Student: How does a binder grip a surface that mixes positively charged arginines, small hydroxyl groups and exposed hydrophobic side chains? That is the problem posed by this response regulator transcription factor from Pseudomonadota.

The target sequence: MQPTLQAAPSAPAHSAAEGLLSQRERQVLRLLANGMSNKELSRKLFISENTVESHLRRINGKLGAKNRTQAVTRAREWGLV

The starting 75-residue minibinder: SSSSRDRDRRRFLRYLKEKFKGDLRAAIAEMRDVLREHEADFAEDAGDDEDRADYRDELAIARAVLRDLIREAAQ

Predicted complex (target, then binder):
């Protein structure tokens, strides 16, 4: 079968990626997509900037993204945000 | 470091007081919710040692902020 999974149904990969993200990780990803800096995230979530960076590393790993920009791009492409 | 945590604590206290316009009861309620969320995140993510250290740091800072708010409100 050809990978027609990518028709509308990138959803299966989208659902798998969404299932890998914790509630906090989804929250962080949404705030990143809205343009929040690490400092703004730190303030809003009441966590250190170092912890924000750790969350971003985990999100990048789970999304296969190399950096914040790619993570946000992938999130938008996949409807996660 | 403990000085980094103190700086974060002071920053969060200032932010909360600005957000709630000095209403310490509202700030306390917010921080109780924040602490509950941190605890739930820790319980959900049992994975990495780095993650556990981060969650402990988050809990320590949130607890210190809440303690300071309660102390101030009792004054």
């Amino acid at each position: 079968m050809q990978p027609t999974l990518q028709a509308a149904p990138s959803a299966p990969a989208h659902s798998a990626a969404e299932g890998l993200l914790s509630q906090r990780e989804r929250q962080v990803l949404r705030l990143l997509a809205n343009g929040m800096s690490n400092k703004e995230l730190s303030r809003k979530l009441f966590i250190s900037e170092n912890t924000v960076e750790s969350h971003l590393r985990r999100i990048n790993g789970k999304l296969g993204a190399k950096n914040r920009t790619q993570a946000v791009t992938r999130a938008r492409e996949w409807g996660l945000v | 470091s403990s000085s980094s945590r103190d700086r974060d604590r002071r920053r969060f206290l200032r932010y909360l007081k600005e957000k709630f316009k000095g209403d310490l009861r509202a700030a306390i309620a917010e921080m109780r919710d924040v602490l509950r969320e941190h605890e739930a995140d820790f319980a959900e993510d049992a994975g990495d040692d780095e993650d556990r250290a981060d969650y402990r740091d988050e809990l320590a800072i949130a607890r210190a902020v809440l303690r300071d708010l309660i102390r101030e409100a009792a004054q």

Tutor: All structures and outcomes here are computed predictions, not measurements. Initially, binder Phe12, Tyr15, Leu16, Met31 and Val34 gather around target Phe46, while acidic side chains pair with target Arg24, Arg57 and Arg58. Each round is compared with the best design so far.

Student: Rate the swap E44Y: helps, hurts, or neutral?

Tutor: It hurts, as predicted. Binder Glu44, on helix 2, rests against target Ser22. With tyrosine there, the binder has no reliable placement, so the cause is unclear.

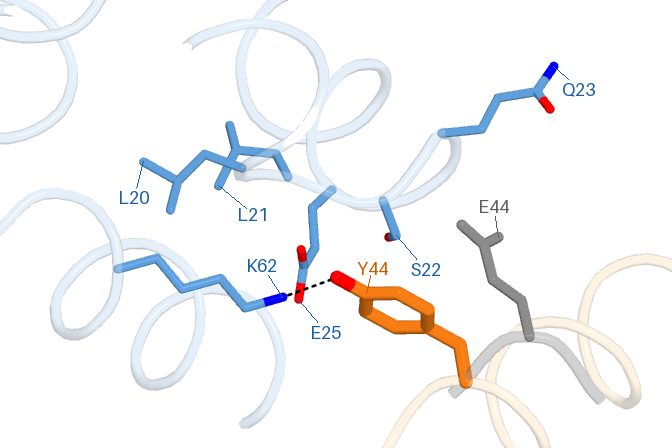
E44Y near target Ser22, Gln23 and Glu25, with the old side chain gray, the new one orange and target residues blue. Dashes in these pictures mark polar contacts in a single prediction; the text counts only contacts that most of the models share.

Student: Does D54L/E58W make a better or a worse binder?

Tutor: A far worse one, by prediction. On helix 3, binder Asp54 and Glu58 hydrogen-bond to target Ser54 and His55, respectively. The variant finds no convincing pose; lost bonds or tryptophan's bulk could be responsible.

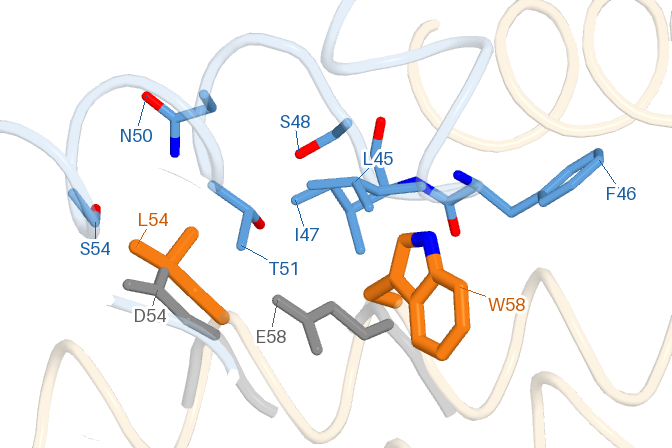
D54L/E58W laid onto the earlier pose, near target Ile47, Thr51 and Ser54.

Student: Any binding benefit from E50Q/E58D?

Tutor: Yes, a predicted benefit, and both swaps carry forward. Binder Gln50 gives up a salt bridge to target Arg57. The shorter Asp58 stays against target Ile47 and Thr51, hydrogen-bonding to Thr51 instead of His55. That reach may fit better, but neither swap is tested alone.

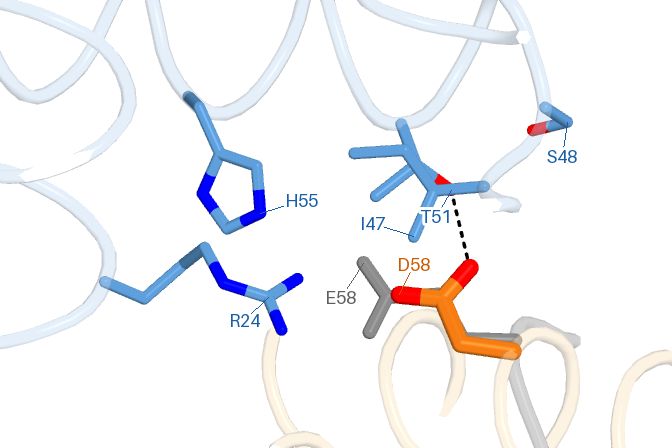
E58D among target Ile47, Ser48, Thr51 and His55.

Student: How would you rate H38F/D58V?

Tutor: It hurts predicted binding badly, leaving no dependable pose. Binder His38, on helix 2, hydrogen-bonds to target Arg24 and the backbone of Leu45 and Phe46, while binder Asp58 bonds to target Thr51. Neither replacement side chain can make such bonds, a likely explanation.

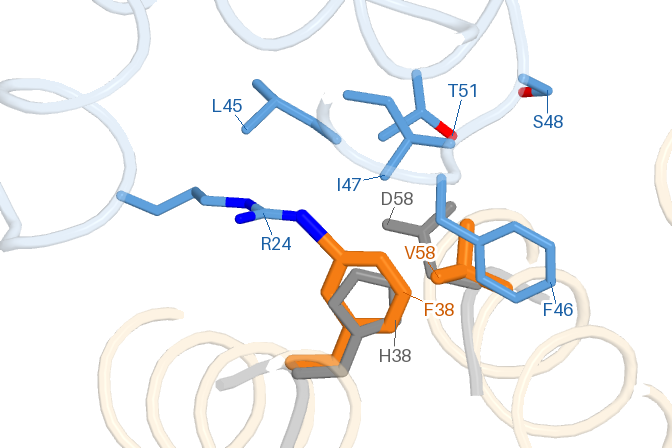
H38F/D58V near target Arg24, Leu45, Phe46 and Thr51.

Student: Is the binder better or worse with R11H/E30W?

Tutor: Far worse in the model. Binder Arg11, on helix 1, hydrogen-bonds to target Ser42, and binder Glu30 grazes target Phe46. The variant cannot be placed confidently, and these contacts don't reveal which swap is responsible.

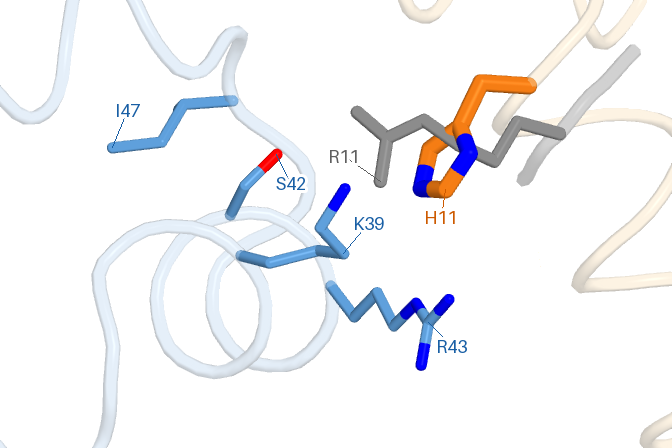
R11H near target Lys39, Ser42 and Arg43.

Student: Any benefit from E44Y/D58V?

Tutor: None. It's a large predicted liability, with no settled pose. Before the swaps, binder Glu44 touches target Gln23 and binder Asp58 bonds to target Thr51. Both pairs containing D58V fare badly, suggesting that the carboxylate matters, though E44Y already hurts the starting design alone.

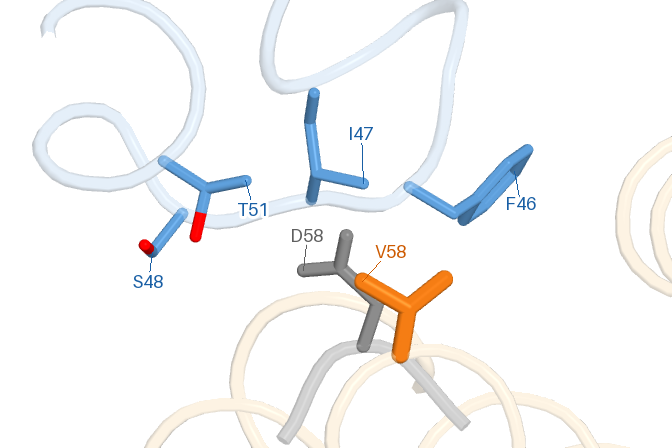
D58V beside target Ile47, Ser48 and Thr51.

Student: Does M31F/D41P help, hurt, or neither?

Tutor: It's predicted to be neutral, and is not kept. Binder Phe31 meets target Phe46 as methionine does. Pro41 drops the salt bridge to target Arg24, and binder His38 trades its Arg24 bond for contact with target Phe46 and Ile47, perhaps compensating.

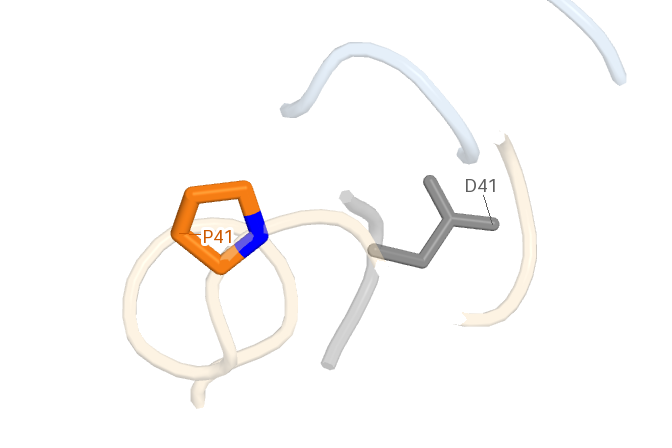
D41P, with the old binder laid onto the new pose.

Student: Could you assess whether D45F makes a better or a worse binder?

Tutor: A far better one, by prediction, and it becomes the best design so far. This binder loop position exchanges a salt bridge with target Arg58 for a ring lying against His55 and Arg58. Aromatic faces suit histidine rings and arginine's flat, charged end, which plausibly explains the gain. New hydrogen bonds join binder Ala46's backbone to target Arg58 and binder Asp41 to target His55, although binder Asp41 and Asp51 lose salt bridges.

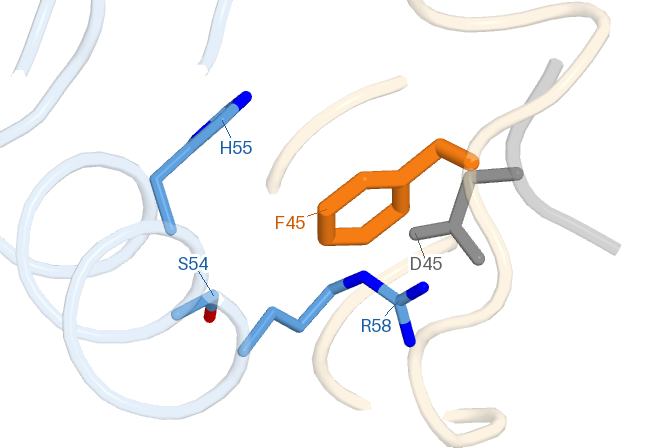
D45F near target Ser54, His55 and Arg58, with the old binder laid onto the new pose.

Student: Does binding gain anything from R11Q/L59I?

Tutor: Yes, a computed gain, so both swaps stay. Neither binder position holds a consistent target contact just before or after the change, so contacts don't explain it.

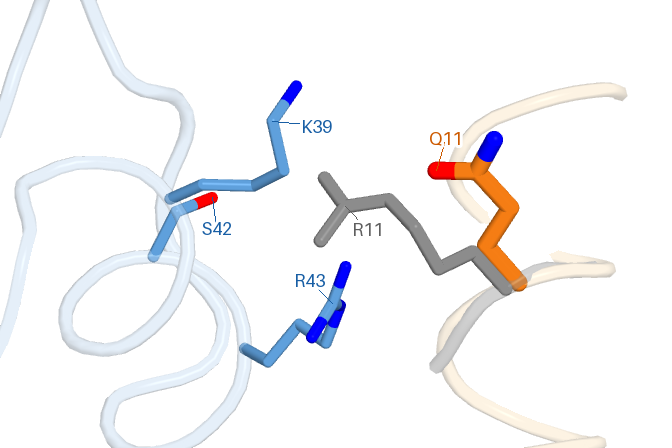
R11Q near target Lys39, Ser42 and Arg43.

Student: Rate Y15Q/M31L for me.

Tutor: It's expected to hurt. Binder Tyr15 and Met31 both lean on target Phe46; Gln15 turns to target Arg43, and Leu31 has no lasting partner. Uncovering that hydrophobic ring probably costs something, and hydrogen bonds from binder His38 and Tyr55 are also lost.

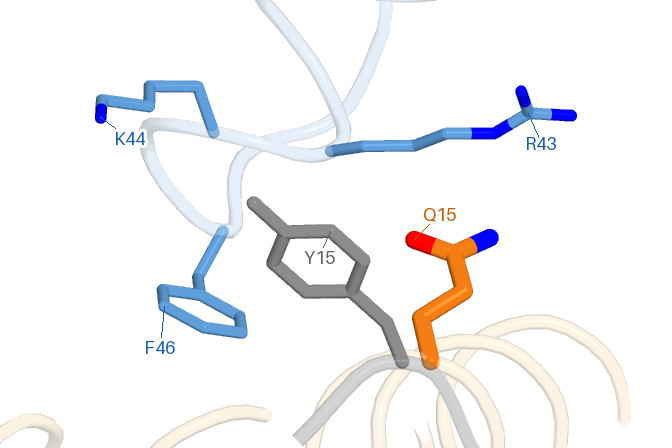
Y15Q beside target Arg43, Lys44 and Phe46.

Student: Better or worse with K21G/E37A?

Tutor: Neither; predicted binding stays comparable, and the pair is left behind. Binder loop position 21 has no stable target contact either way. Ala37, on helix 2, loses glutamate's salt bridge to target Arg24, so that bridge looks dispensable.

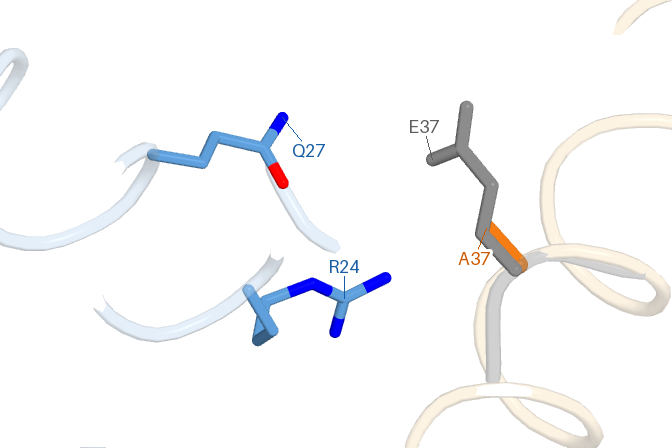
E37A near target Arg24 and Gln27.

Student: Any binding benefit from E30L/D54L?

Tutor: No predicted benefit, no harm, and no new best. Binder Leu30 and Leu54 sit more fully against target Phe46 and Asn50, respectively. Losses elsewhere, including binder Phe45's contact with target His55, may cancel that out.

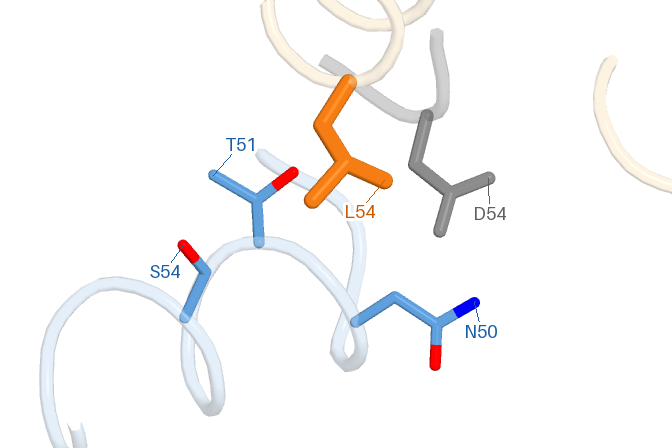
D54L beside target Asn50, Thr51 and Ser54.

Student: And F45L: helps, hurts, or neutral?

Tutor: It hurts in the model. Binder Phe45 covers target His55 and Arg58, whereas leucine only brushes Arg58, and binder His38 loses contacts too. Hydrophobicity alone apparently cannot replace the broad, flat ring.

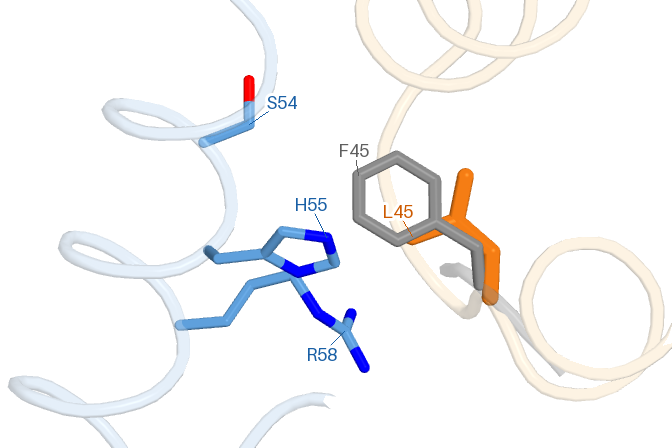
F45L near target Ser54, His55 and Arg58.

Student: Would E37D/G47N make the binder better or worse?

Tutor: Worse, as computed. Binder Asp37 loses the bridge to target Arg24, and loop residue Asn47 loses glycine's faint touch on target Arg58. Since alanine is tolerated at 37, the bridge alone seems an unlikely cause. Lost hydrogen bonds from binder His38, or a less flexible loop, may contribute.

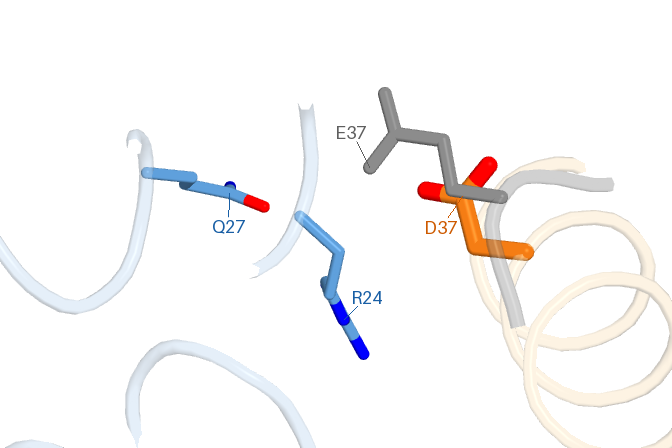
E37D near target Arg24 and Gln27.

Student: Is there any benefit from A46R/Y55A?

Tutor: None. It's a predicted liability. Binder Arg46 retains the backbone bond to target Arg58. Ala55, on helix 3, loses tyrosine's hydrogen bond to target Arg24 and most contact with Thr51. That makes Y55A the likelier cause, though it isn't isolated.

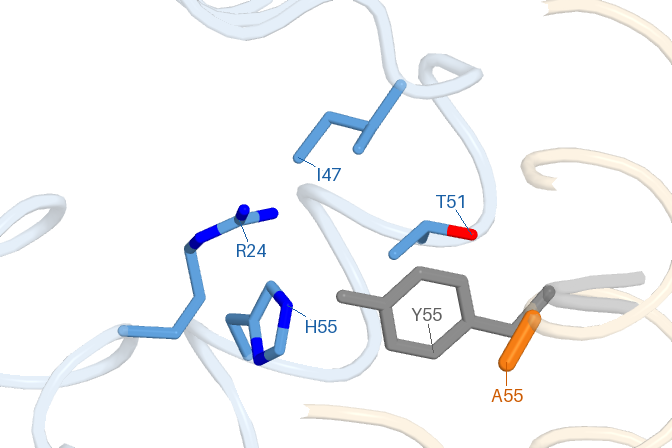
Y55A among target Arg24, Ile47, Thr51 and His55.

Student: How does F12W/D41N rate?

Tutor: It hurts predicted binding greatly. Binder Phe12 spans target Phe46 and Ile47, while the larger tryptophan leaves Ile47 for Arg43. Binder Asn41 still touches target Arg24 but lacks a complementary charge, and binder His38 loses its bonds to target Arg24 and Leu45. Either swap could be responsible.

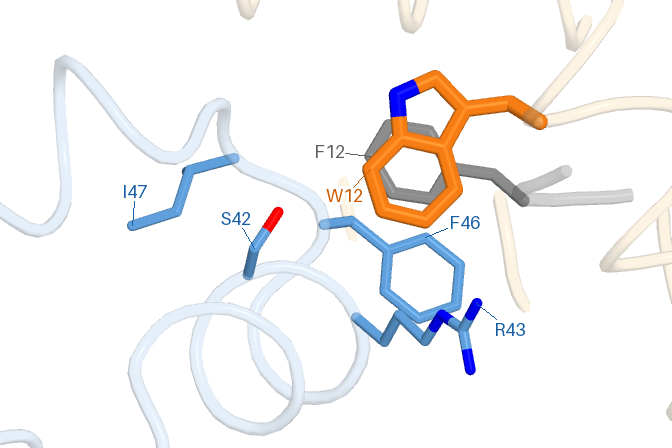
F12W near target Arg43, Phe46 and Ile47.

Student: Is M31Y/E37D a better or a worse binder?

Tutor: A worse one, by prediction. Binder Tyr31 maintains contact with target Phe46, while the shortened Asp37 hardly reaches target Arg24. Given the tolerance for alanine at 37, these contacts don't fully explain the decline.

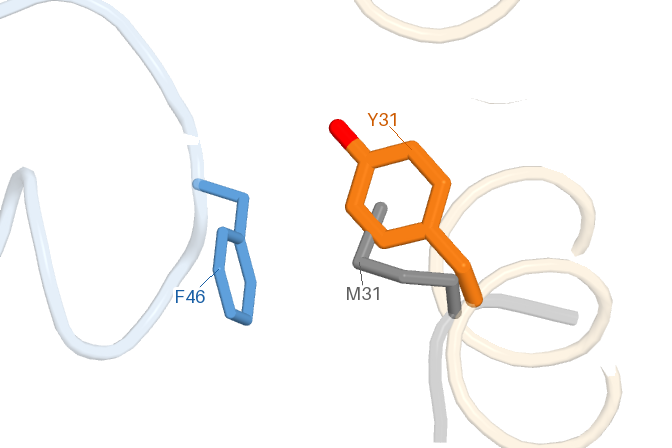
M31Y beside target Phe46.

Student: Any binding benefit from E37D/F45M?

Tutor: None; it's a modelled liability. Binder Asp37 again only skims target Arg24, and Met45 keeps target Arg58 but loses His55. This fits a preference for a ring at 45, although every pair containing E37D fares worse.

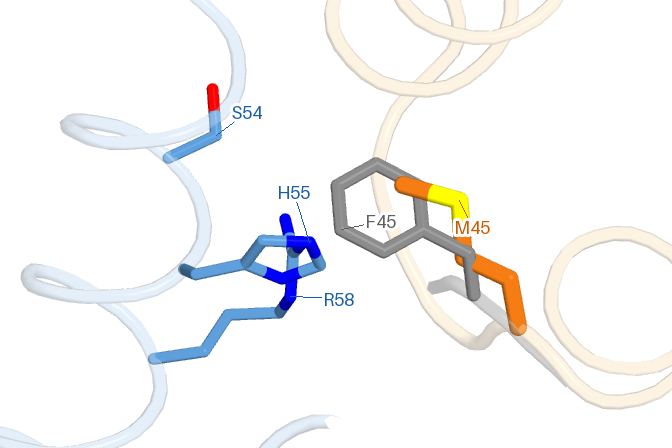
F45M near target Ser54, His55 and Arg58.

Student: Which design comes out best overall?

Tutor: The one carrying R11Q/D45F/E50Q/E58D/L59I. It is predicted to bind far better than the start, with a confidently modelled interface.

Its sequence: SSSSRDRDRRQFLRYLKEKFKGDLRAAIAEMRDVLREHEADFAEFAGDDQDRADYRDDIAIARAVLRDLIREAAQ

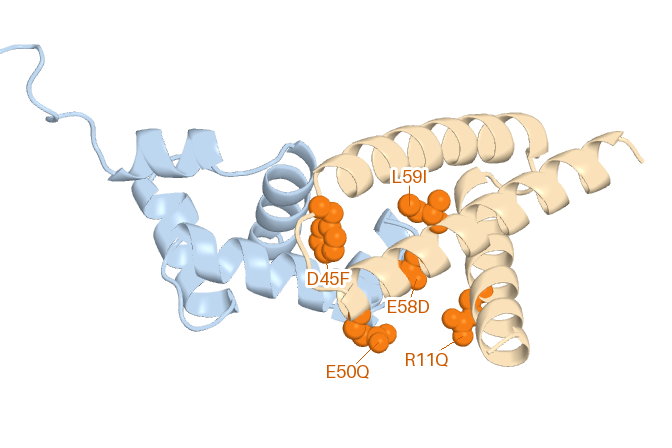
The whole final complex, with the target pale blue, the binder pale orange and side chains that differ from the start as orange spheres.

Student: So what does this target want from a binder?

Tutor: The predictions most clearly favor phenylalanine at binder position 45, against target His55 and Arg58. They also favor a hydrophobic cradle for target Phe46, built from binder Phe12, Tyr15, Leu16, Met31 and Val34.

Between those patches, they favor well-placed polar groups. Binder His38 bonds to target Arg24 and the Leu45 and Phe46 backbone, binder Tyr55 to target Arg24, and the binder's short Asp58 to target Ser48 and Thr51. Nearby, binder Asp51 engages target Ser54 and Arg57, though several other salt bridges appear expendable.

They argue against leucine at binder position 45 and tyrosine at 44. With less certainty, because the swaps come in pairs, they also discourage tryptophan at 12, aspartate at 37, removing the rings at 15 or 55, and hydrophobic replacements at 38 or 58.